# Fitting a minibinder to the strands of a Rhodospirillales protein

Let's begin with an arginine. It sits on a strand of our target, a Tat pathway signal sequence domain protein from Rhodospirillales, and offers a partner a positive charge, a long side chain to lean against, and a backbone available for hydrogen bonding.

Here is the target: MRGAGIFAAGIVYFAGASLAQTPAAEPAAPAPAAATAAEPISIELNKLEPQDKACRAYLVLSNPGGPDITDLKLDLILFSPEQIIERRIAVGLAPLPMGKTTVKLFDIDGQDCTKIGSVLINEVMACTGADGAVADCAKRITPTSRVNAKLFK

And here is our starting minibinder, 66 residues long: MLTIEELKEKLEKEGIKVEIKTKEVNGYPYIIEIEYTPEQRPLVDRLIAKVEVPIFDLKEVRERRR

Structure prediction before any mutation:
Amino acid sequence: MRGAGIFAAGIVYFAGASLAQTPAAEPAAPAPAAATAAEPISIELNKLEPQDKACRAYLVLSNPGGPDITDLKLDLILFSPEQIIERRIAVGLAPLPMGKTTVKLFDIDGQDCTKIGSVLINEVMACTGADGAVADCAKRITPTSRVNAKLFK
Amino acid sequence: MLTIEELKEKLEKEGIKVEIKTKEVNGYPYIIEIEYTPEQRPLVDRLIAKVEVPIFDLKEVRERRR
């Protein structure tokens, strides 16, 4: 049969223009903000240190994509090693300047460090900068852990 | 926007127990313990989001009728 119409597959009579022919013409440049919001806000559970009657947690945070975060409050749920909900705490972790790695520590009163199996970032209760709410903050938060207890969202 | 005193007043007005437990722990001056029922949780969550302190210890209790 005559399926031989290959000529010019390159055809392209459009000199490839077609791919670039409609460069941003329609979108009116709406995408730039979305690309900027892709940068992670790192929150690393770095250490759990036993204290007399508390567990001291060390978090290492960074926000290289900005903006400066002037208020950051997380609702945390602590799970036992058996994955049973044990505690709910809310912690303030600001300020977190853009481009700076910040260490925050806090004591969890009456907590045995060995009884923390994992920590859920249940909600971002506040995440604001100088110009108001930080876009996509909850999505940008990227938890990790260097200890046996997991930090997740 | 709320001070710790305003938070405590607003919560206690609704029968929510609030205790400020310590003056300073490793550079953080306050640990605020709040004991609330499931029905009170939305109010607690809304108000604590407006206060800048390092730690809330949030204790949900089943009932407080005795």

Everything we'll discuss is computed rather than measured, both the structures and the binding verdicts drawn from them.

That arginine is target R88, and binder residues Y36, R41, D45 and L58 gather around it. Every mutation is in the binder, and each mutant is built on, and compared with, the best design so far, which I'll call the working design.

## 1. R41->W + E52->N + L58->Y

R41, on the binder's second helix, forms a salt bridge with target D75. Loop residue E52 grazes target T70 and K73. L58, on the third strand, rests against target R88 and pairs with its backbone. Due to these mutations, the predicted interaction is badly undermined. No reliable bound arrangement emerges, and we can't assign the blame to any one change.

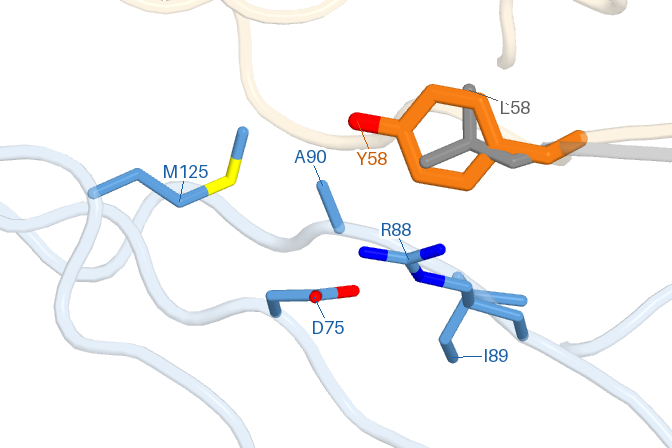
L58->Y near target D75, R88, I89, A90 and M125, with the old side chain gray, the new one orange and target residues blue. Each close-up shows one of several predicted models, with close polar atoms joined by dashes; the discussion ignores those that don't recur across predictions.

## 2. L58->R

Now only the leucine lying against target R88 changes. The L58->R mutant should bind far less avidly than the working design. Its placement is too uncertain to read contacts from, but a positive charge beside R88 is plausibly a poor substitute for nonpolar packing.

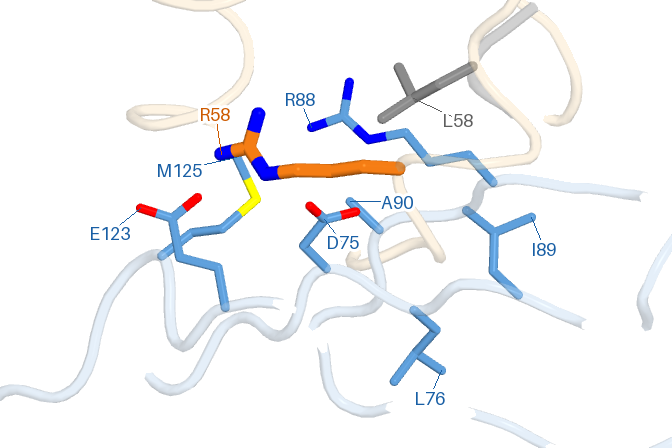
L58->R, laid onto the earlier design's pose, near target D75, R88, A90 and E123.

## 3. Y36->T

Y36, on the binder's second strand, hydrogen-bonds to target R88. After Y36->T, the binder is predicted to hold on much more loosely than the working design does. The complex is poorly defined; threonine keeps a hydroxyl, but is probably too short to deliver it to the arginine.

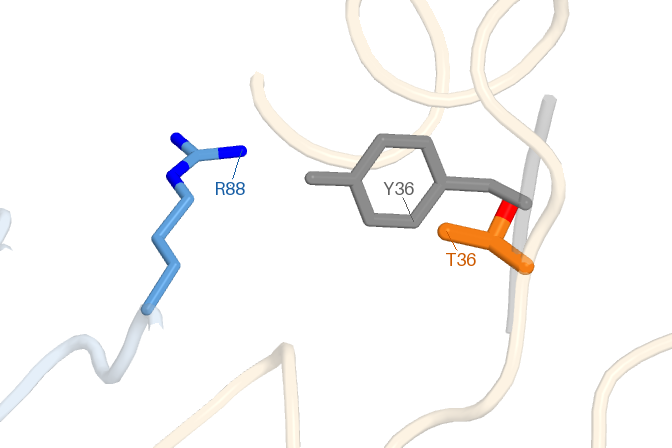
Y36->T beside target R88.

## 4. A49->G + I55->L + L58->G

A49, on the second helix, brushes target D71, K73, M125 and A126. I55, on the third strand, sits against target V91 and F106, and L58 against R88. This combination is likely very detrimental to binding, relative to the working design. We get no dependable complex. Glycines could loosen both helix and strand, though their effects aren't separated from the new leucine's.

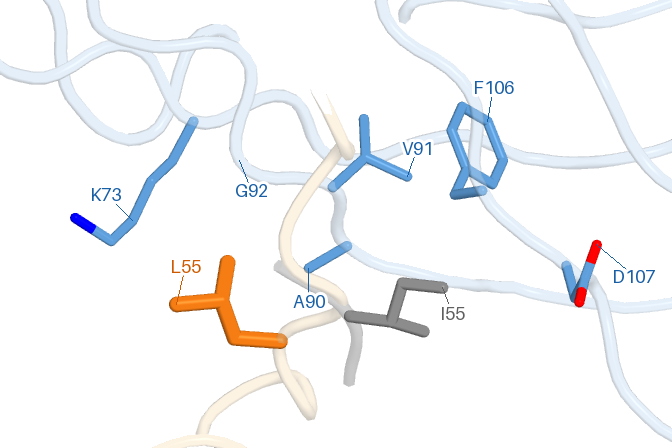
I55->L among target K73, A90, V91, G92, F106 and D107.

## 5. I55->N

Here we change just the isoleucine that meets target V91 and F106. The prediction for I55->N is severely impaired binding. There are no trustworthy new contacts to inspect, but I'd infer that a polar amide is ill suited to this hydrophobic patch, where it would shed water with little in return.

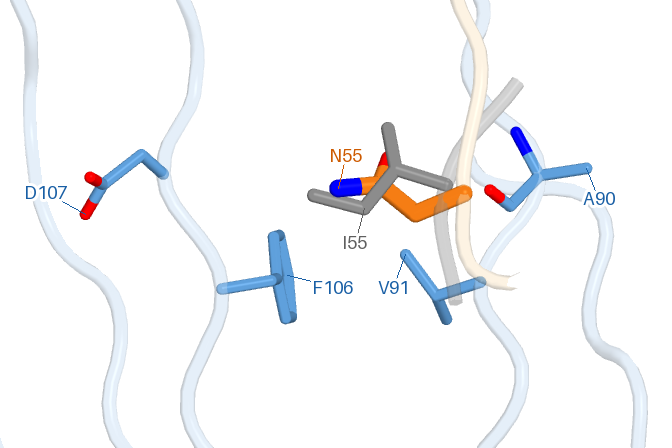
I55->N near target A90, V91, F106 and D107.

## 6. P54->H

P54, in the loop before the third strand, shares a backbone hydrogen bond with target G92. Due to P54->H, the modelled interaction is undermined. Histidine keeps that same bond, so the contacts don't explain the loss.

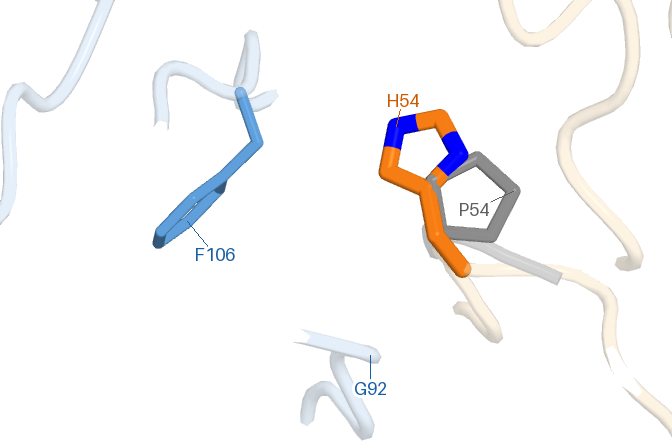
P54->H beside target G92 and F106.

## 7. Y36->L

We return to the tyrosine that hydrogen-bonds to target R88. The Y36->L mutant should bind far less avidly than the working design. It finds no convincing position on the target. Leucine's side chain cannot make that bond, and together with threonine it suggests that this position needs both reach and a polar tip, or perhaps the aromatic ring itself.

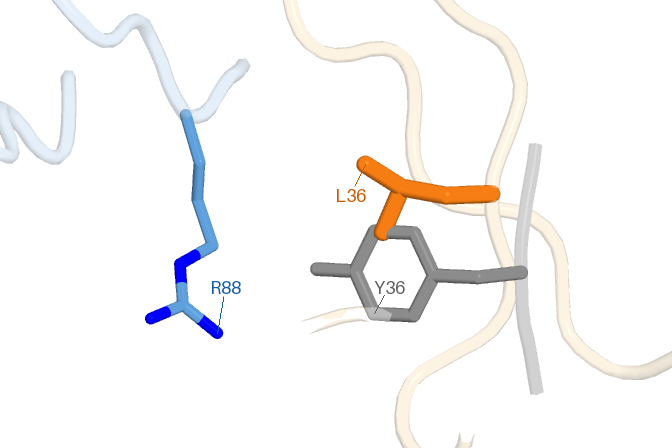
Y36->L beside target R88.

## 8. N26->P

N26, in a binder loop, lies against target R56 and L105 and hydrogen-bonds to D107. After N26->P, the binder is expected to hold on more tightly, and this becomes our working design.

Proline itself only skims target L105. The gains are elsewhere: binder Y28 now contacts target V91 and hydrogen-bonds to the backbone of G92, while binder I55 reaches target I89. Proline restricts the backbone, so it may set the loop in a shape that presents Y28 better.

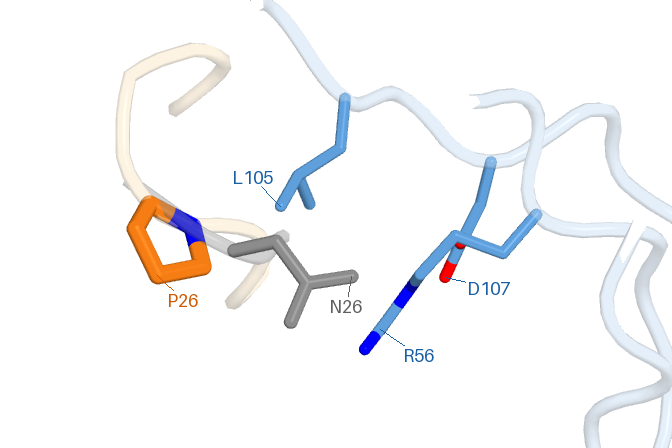
N26->P near target R56, L105 and D107.

## 9. V25->W + I48->Q + V53->E

Loop residue V25 rests on target L105 and D107, I48 on the second helix meets target M125, and loop residue V53 grazes target K73. Relative to the working design, this trio is likely very detrimental to binding. No clear binding mode remains. Tryptophan's bulk or the added polarity could be responsible, but we can't tell which.

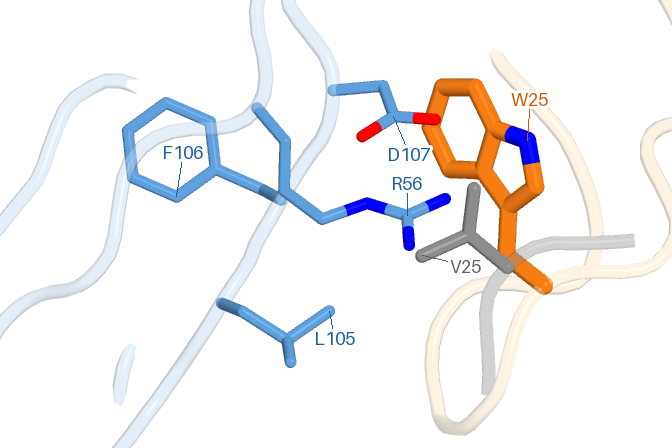
V25->W near target R56, L105, F106 and D107.

## 10. L58->T

L58, remember, meets target R88 through both backbone and side chain. For L58->T, the calculation gives greatly impaired binding, with no settled complex. Threonine usually suits strands, so its failure alongside arginine's suggests that leucine's nonpolar bulk and shape matter here.

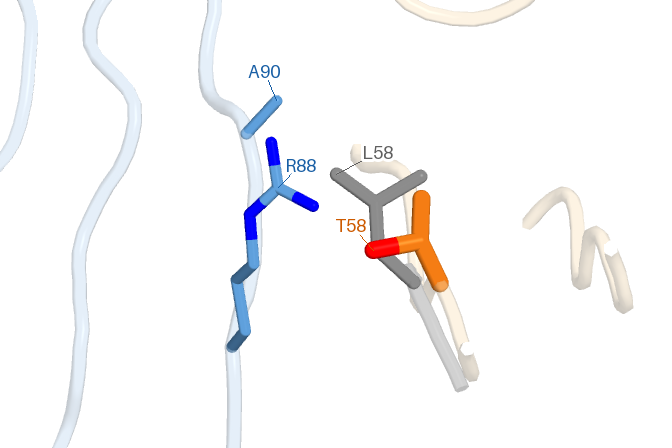
L58->T beside target R88 and A90.

## 11. Y36->K + E52->D + L58->G

Y36 and L58 both engage target R88, while E52 now has no consistent partner. Due to these mutations, the computed interaction is severely undermined. The binder's placement is again unreliable. That fits the sensitivity we've seen at 36 and 58, although none of these particular substitutions is tested alone.

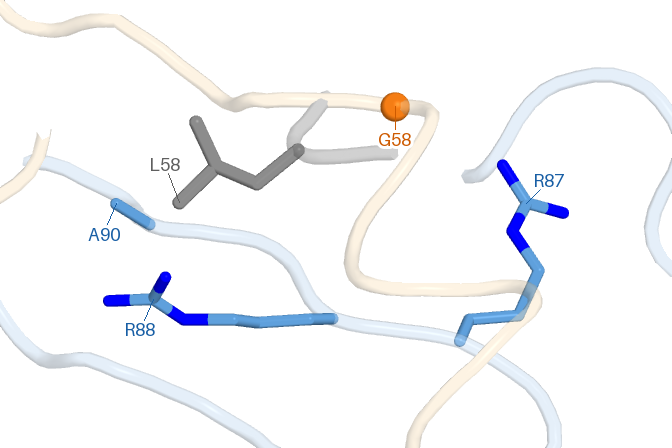
L58->G, laid onto the earlier design's pose, near target R87, R88 and A90.

## 12. V53->G

V53 makes only glancing contact with target K73. The V53->G mutant should bind about as the working design does, so we don't keep it. Glycine brushes target K73 and G92, and binder Y28 gains packing against G92. However, binder I55 loses target I89, and binder E52 approaches the like-charged target D71. These shifts may cancel out.

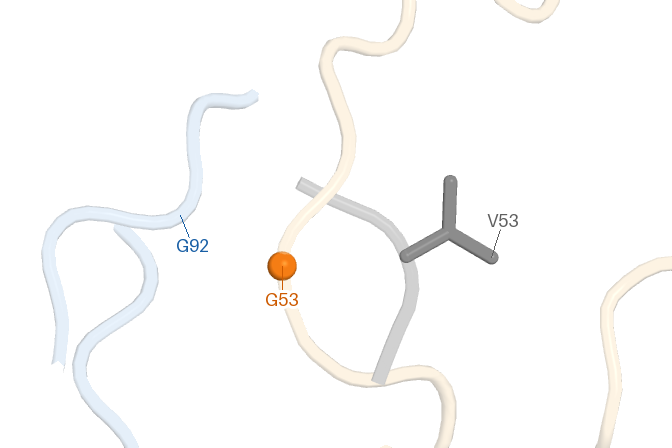
V53->G beside target G92.

## 13. I48->V + V53->G + I55->V

I48 leans on target M125, V53 skims K73, and I55 lies against I89 and F106. After these mutations, the binder is predicted to hold on more tightly than the working design, and all three are carried forward.

V48 touches target K73 as well as M125, G53 lightly meets K73 and G92, and V55 retains F106. Binder D57 now rests against target I89. Since the glycine alone is neutral, the gain presumably needs one or both valines, perhaps together with it. Smaller side chains that stay hydrophobic may let this region settle more comfortably.

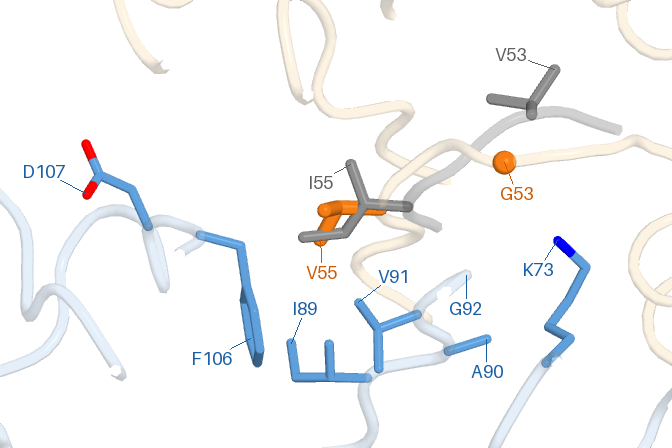
I55->V and V53->G among target K73, I89, V91, G92 and F106.

## 14. E24->K

E24, in a binder loop, makes marginal contact with target R56. E24->K is likely neutral for binding, and the working design stands. Lysine finds no steady partner, which suggests that this position is too peripheral for its charge to matter much.

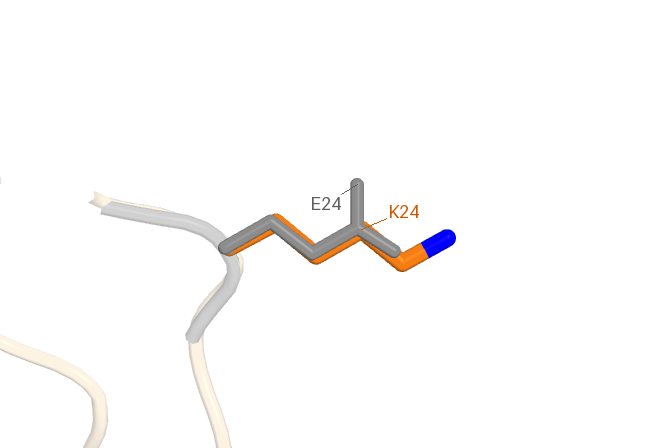
E24->K, with no target residue close enough to be drawn.

## 15. R41->E

In the working design, binder R41 sits near the like-charged target R88 and no longer has its original salt bridge to D75. The prediction for R41->E is essentially unaltered binding, so arginine stays. Glutamate does form a salt bridge with R88. Perhaps the cost of shedding water, or the acidic residues nearby, offsets that attraction.

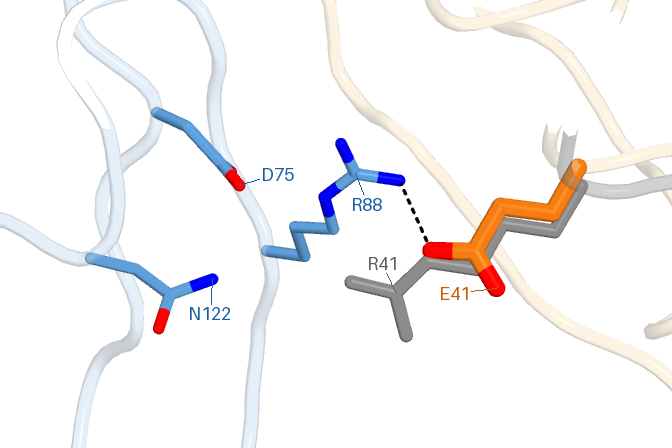
R41->E near target D75, R88 and N122.

## 16. Y28->F

Loop residue Y28 nestles against target V91, G92, K104, L105 and F106, and hydrogen-bonds to the G92 backbone. Due to Y28->F, the predicted interaction is undermined, and we keep tyrosine.

Phenylalanine merely brushes target L105. Binder D57 also loses target I89, and binder D45 comes near the like-charged target E123. Only a hydroxyl has been removed, so its hydrogen bond probably anchors the whole ring.

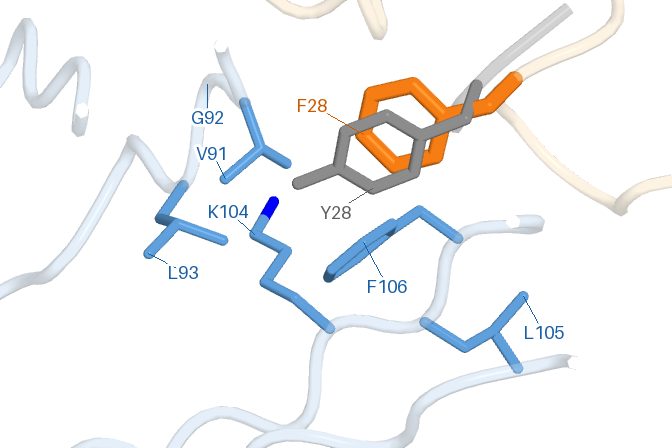
Y28->F among target V91, G92, L93, K104, L105 and F106.

## 17. P54->N

P54 still pairs its backbone with that of target G92. The P54->N mutant should bind more avidly than the working design, and we adopt it.

The backbone bond persists. Binder I31 gains contact with target D109, while binder Y28 loses target K104, and binder D45 and E52 approach the acidic target residues E123 and D71. These mixed changes offer no clear explanation. Removing proline can't be the whole story, since histidine fares worse on the earlier design. Asparagine may suit this loop's shape, particularly with glycine now next door.

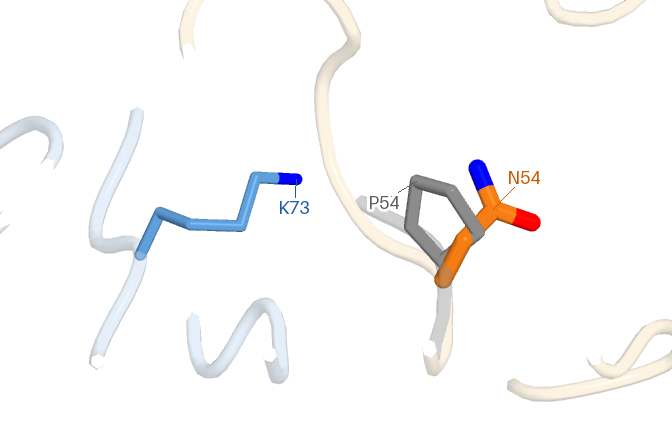
P54->N beside target K73.

## What this target wants

Our best design carries N26->P + I48->V + V53->G + P54->N + I55->V. It is predicted to bind far better than the start, and its interface is modelled with confidence.

Here is its sequence: MLTIEELKEKLEKEGIKVEIKTKEVPGYPYIIEIEYTPEQRPLVDRLVAKVEGNVFDLKEVRERRR

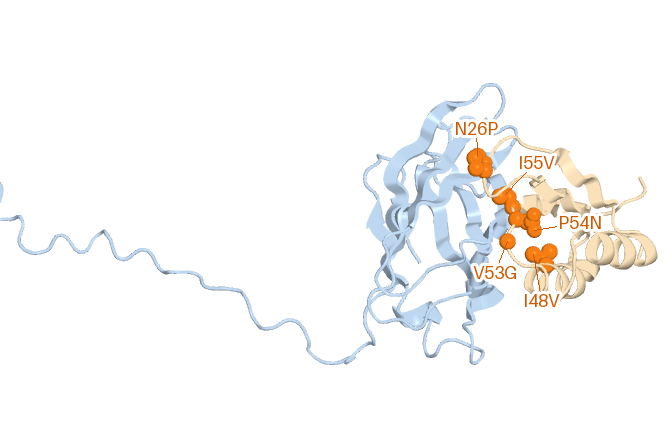
The whole final complex, with the target pale blue, the binder pale orange and side chains that differ from the start as orange spheres.

So what do the predictions favor? First, backbone pairing, with binder positions 54, 56 and 58 hydrogen-bonding to target G92, A90 and R88. Around R88 they favor leucine at 58 and tyrosine at 36. They also favor a branched hydrophobic residue at 55 against target F106, and tyrosine at 28, with its hydroxyl available to the target's backbone.

Second, they appear to reward loop shape, through proline at 26 and asparagine at 54. Valines at 48 and 55 with glycine at 53 are favored as a set.

The final model also has binder K21 and K23 facing the target's acidic D107 and D109 patch, binder D45 and D57 forming salt bridges with target R88 and R87, and binder F56 lying against target K73 and A90. None of these is mutated here, so their importance is untested.

Finally, the predictions argue against arginine or threonine at 58, threonine or leucine at 36, asparagine at 55, histidine at 54 and phenylalanine at 28. Reversing the charge at 24 or 41 brings no expected gain, even when a new salt bridge appears.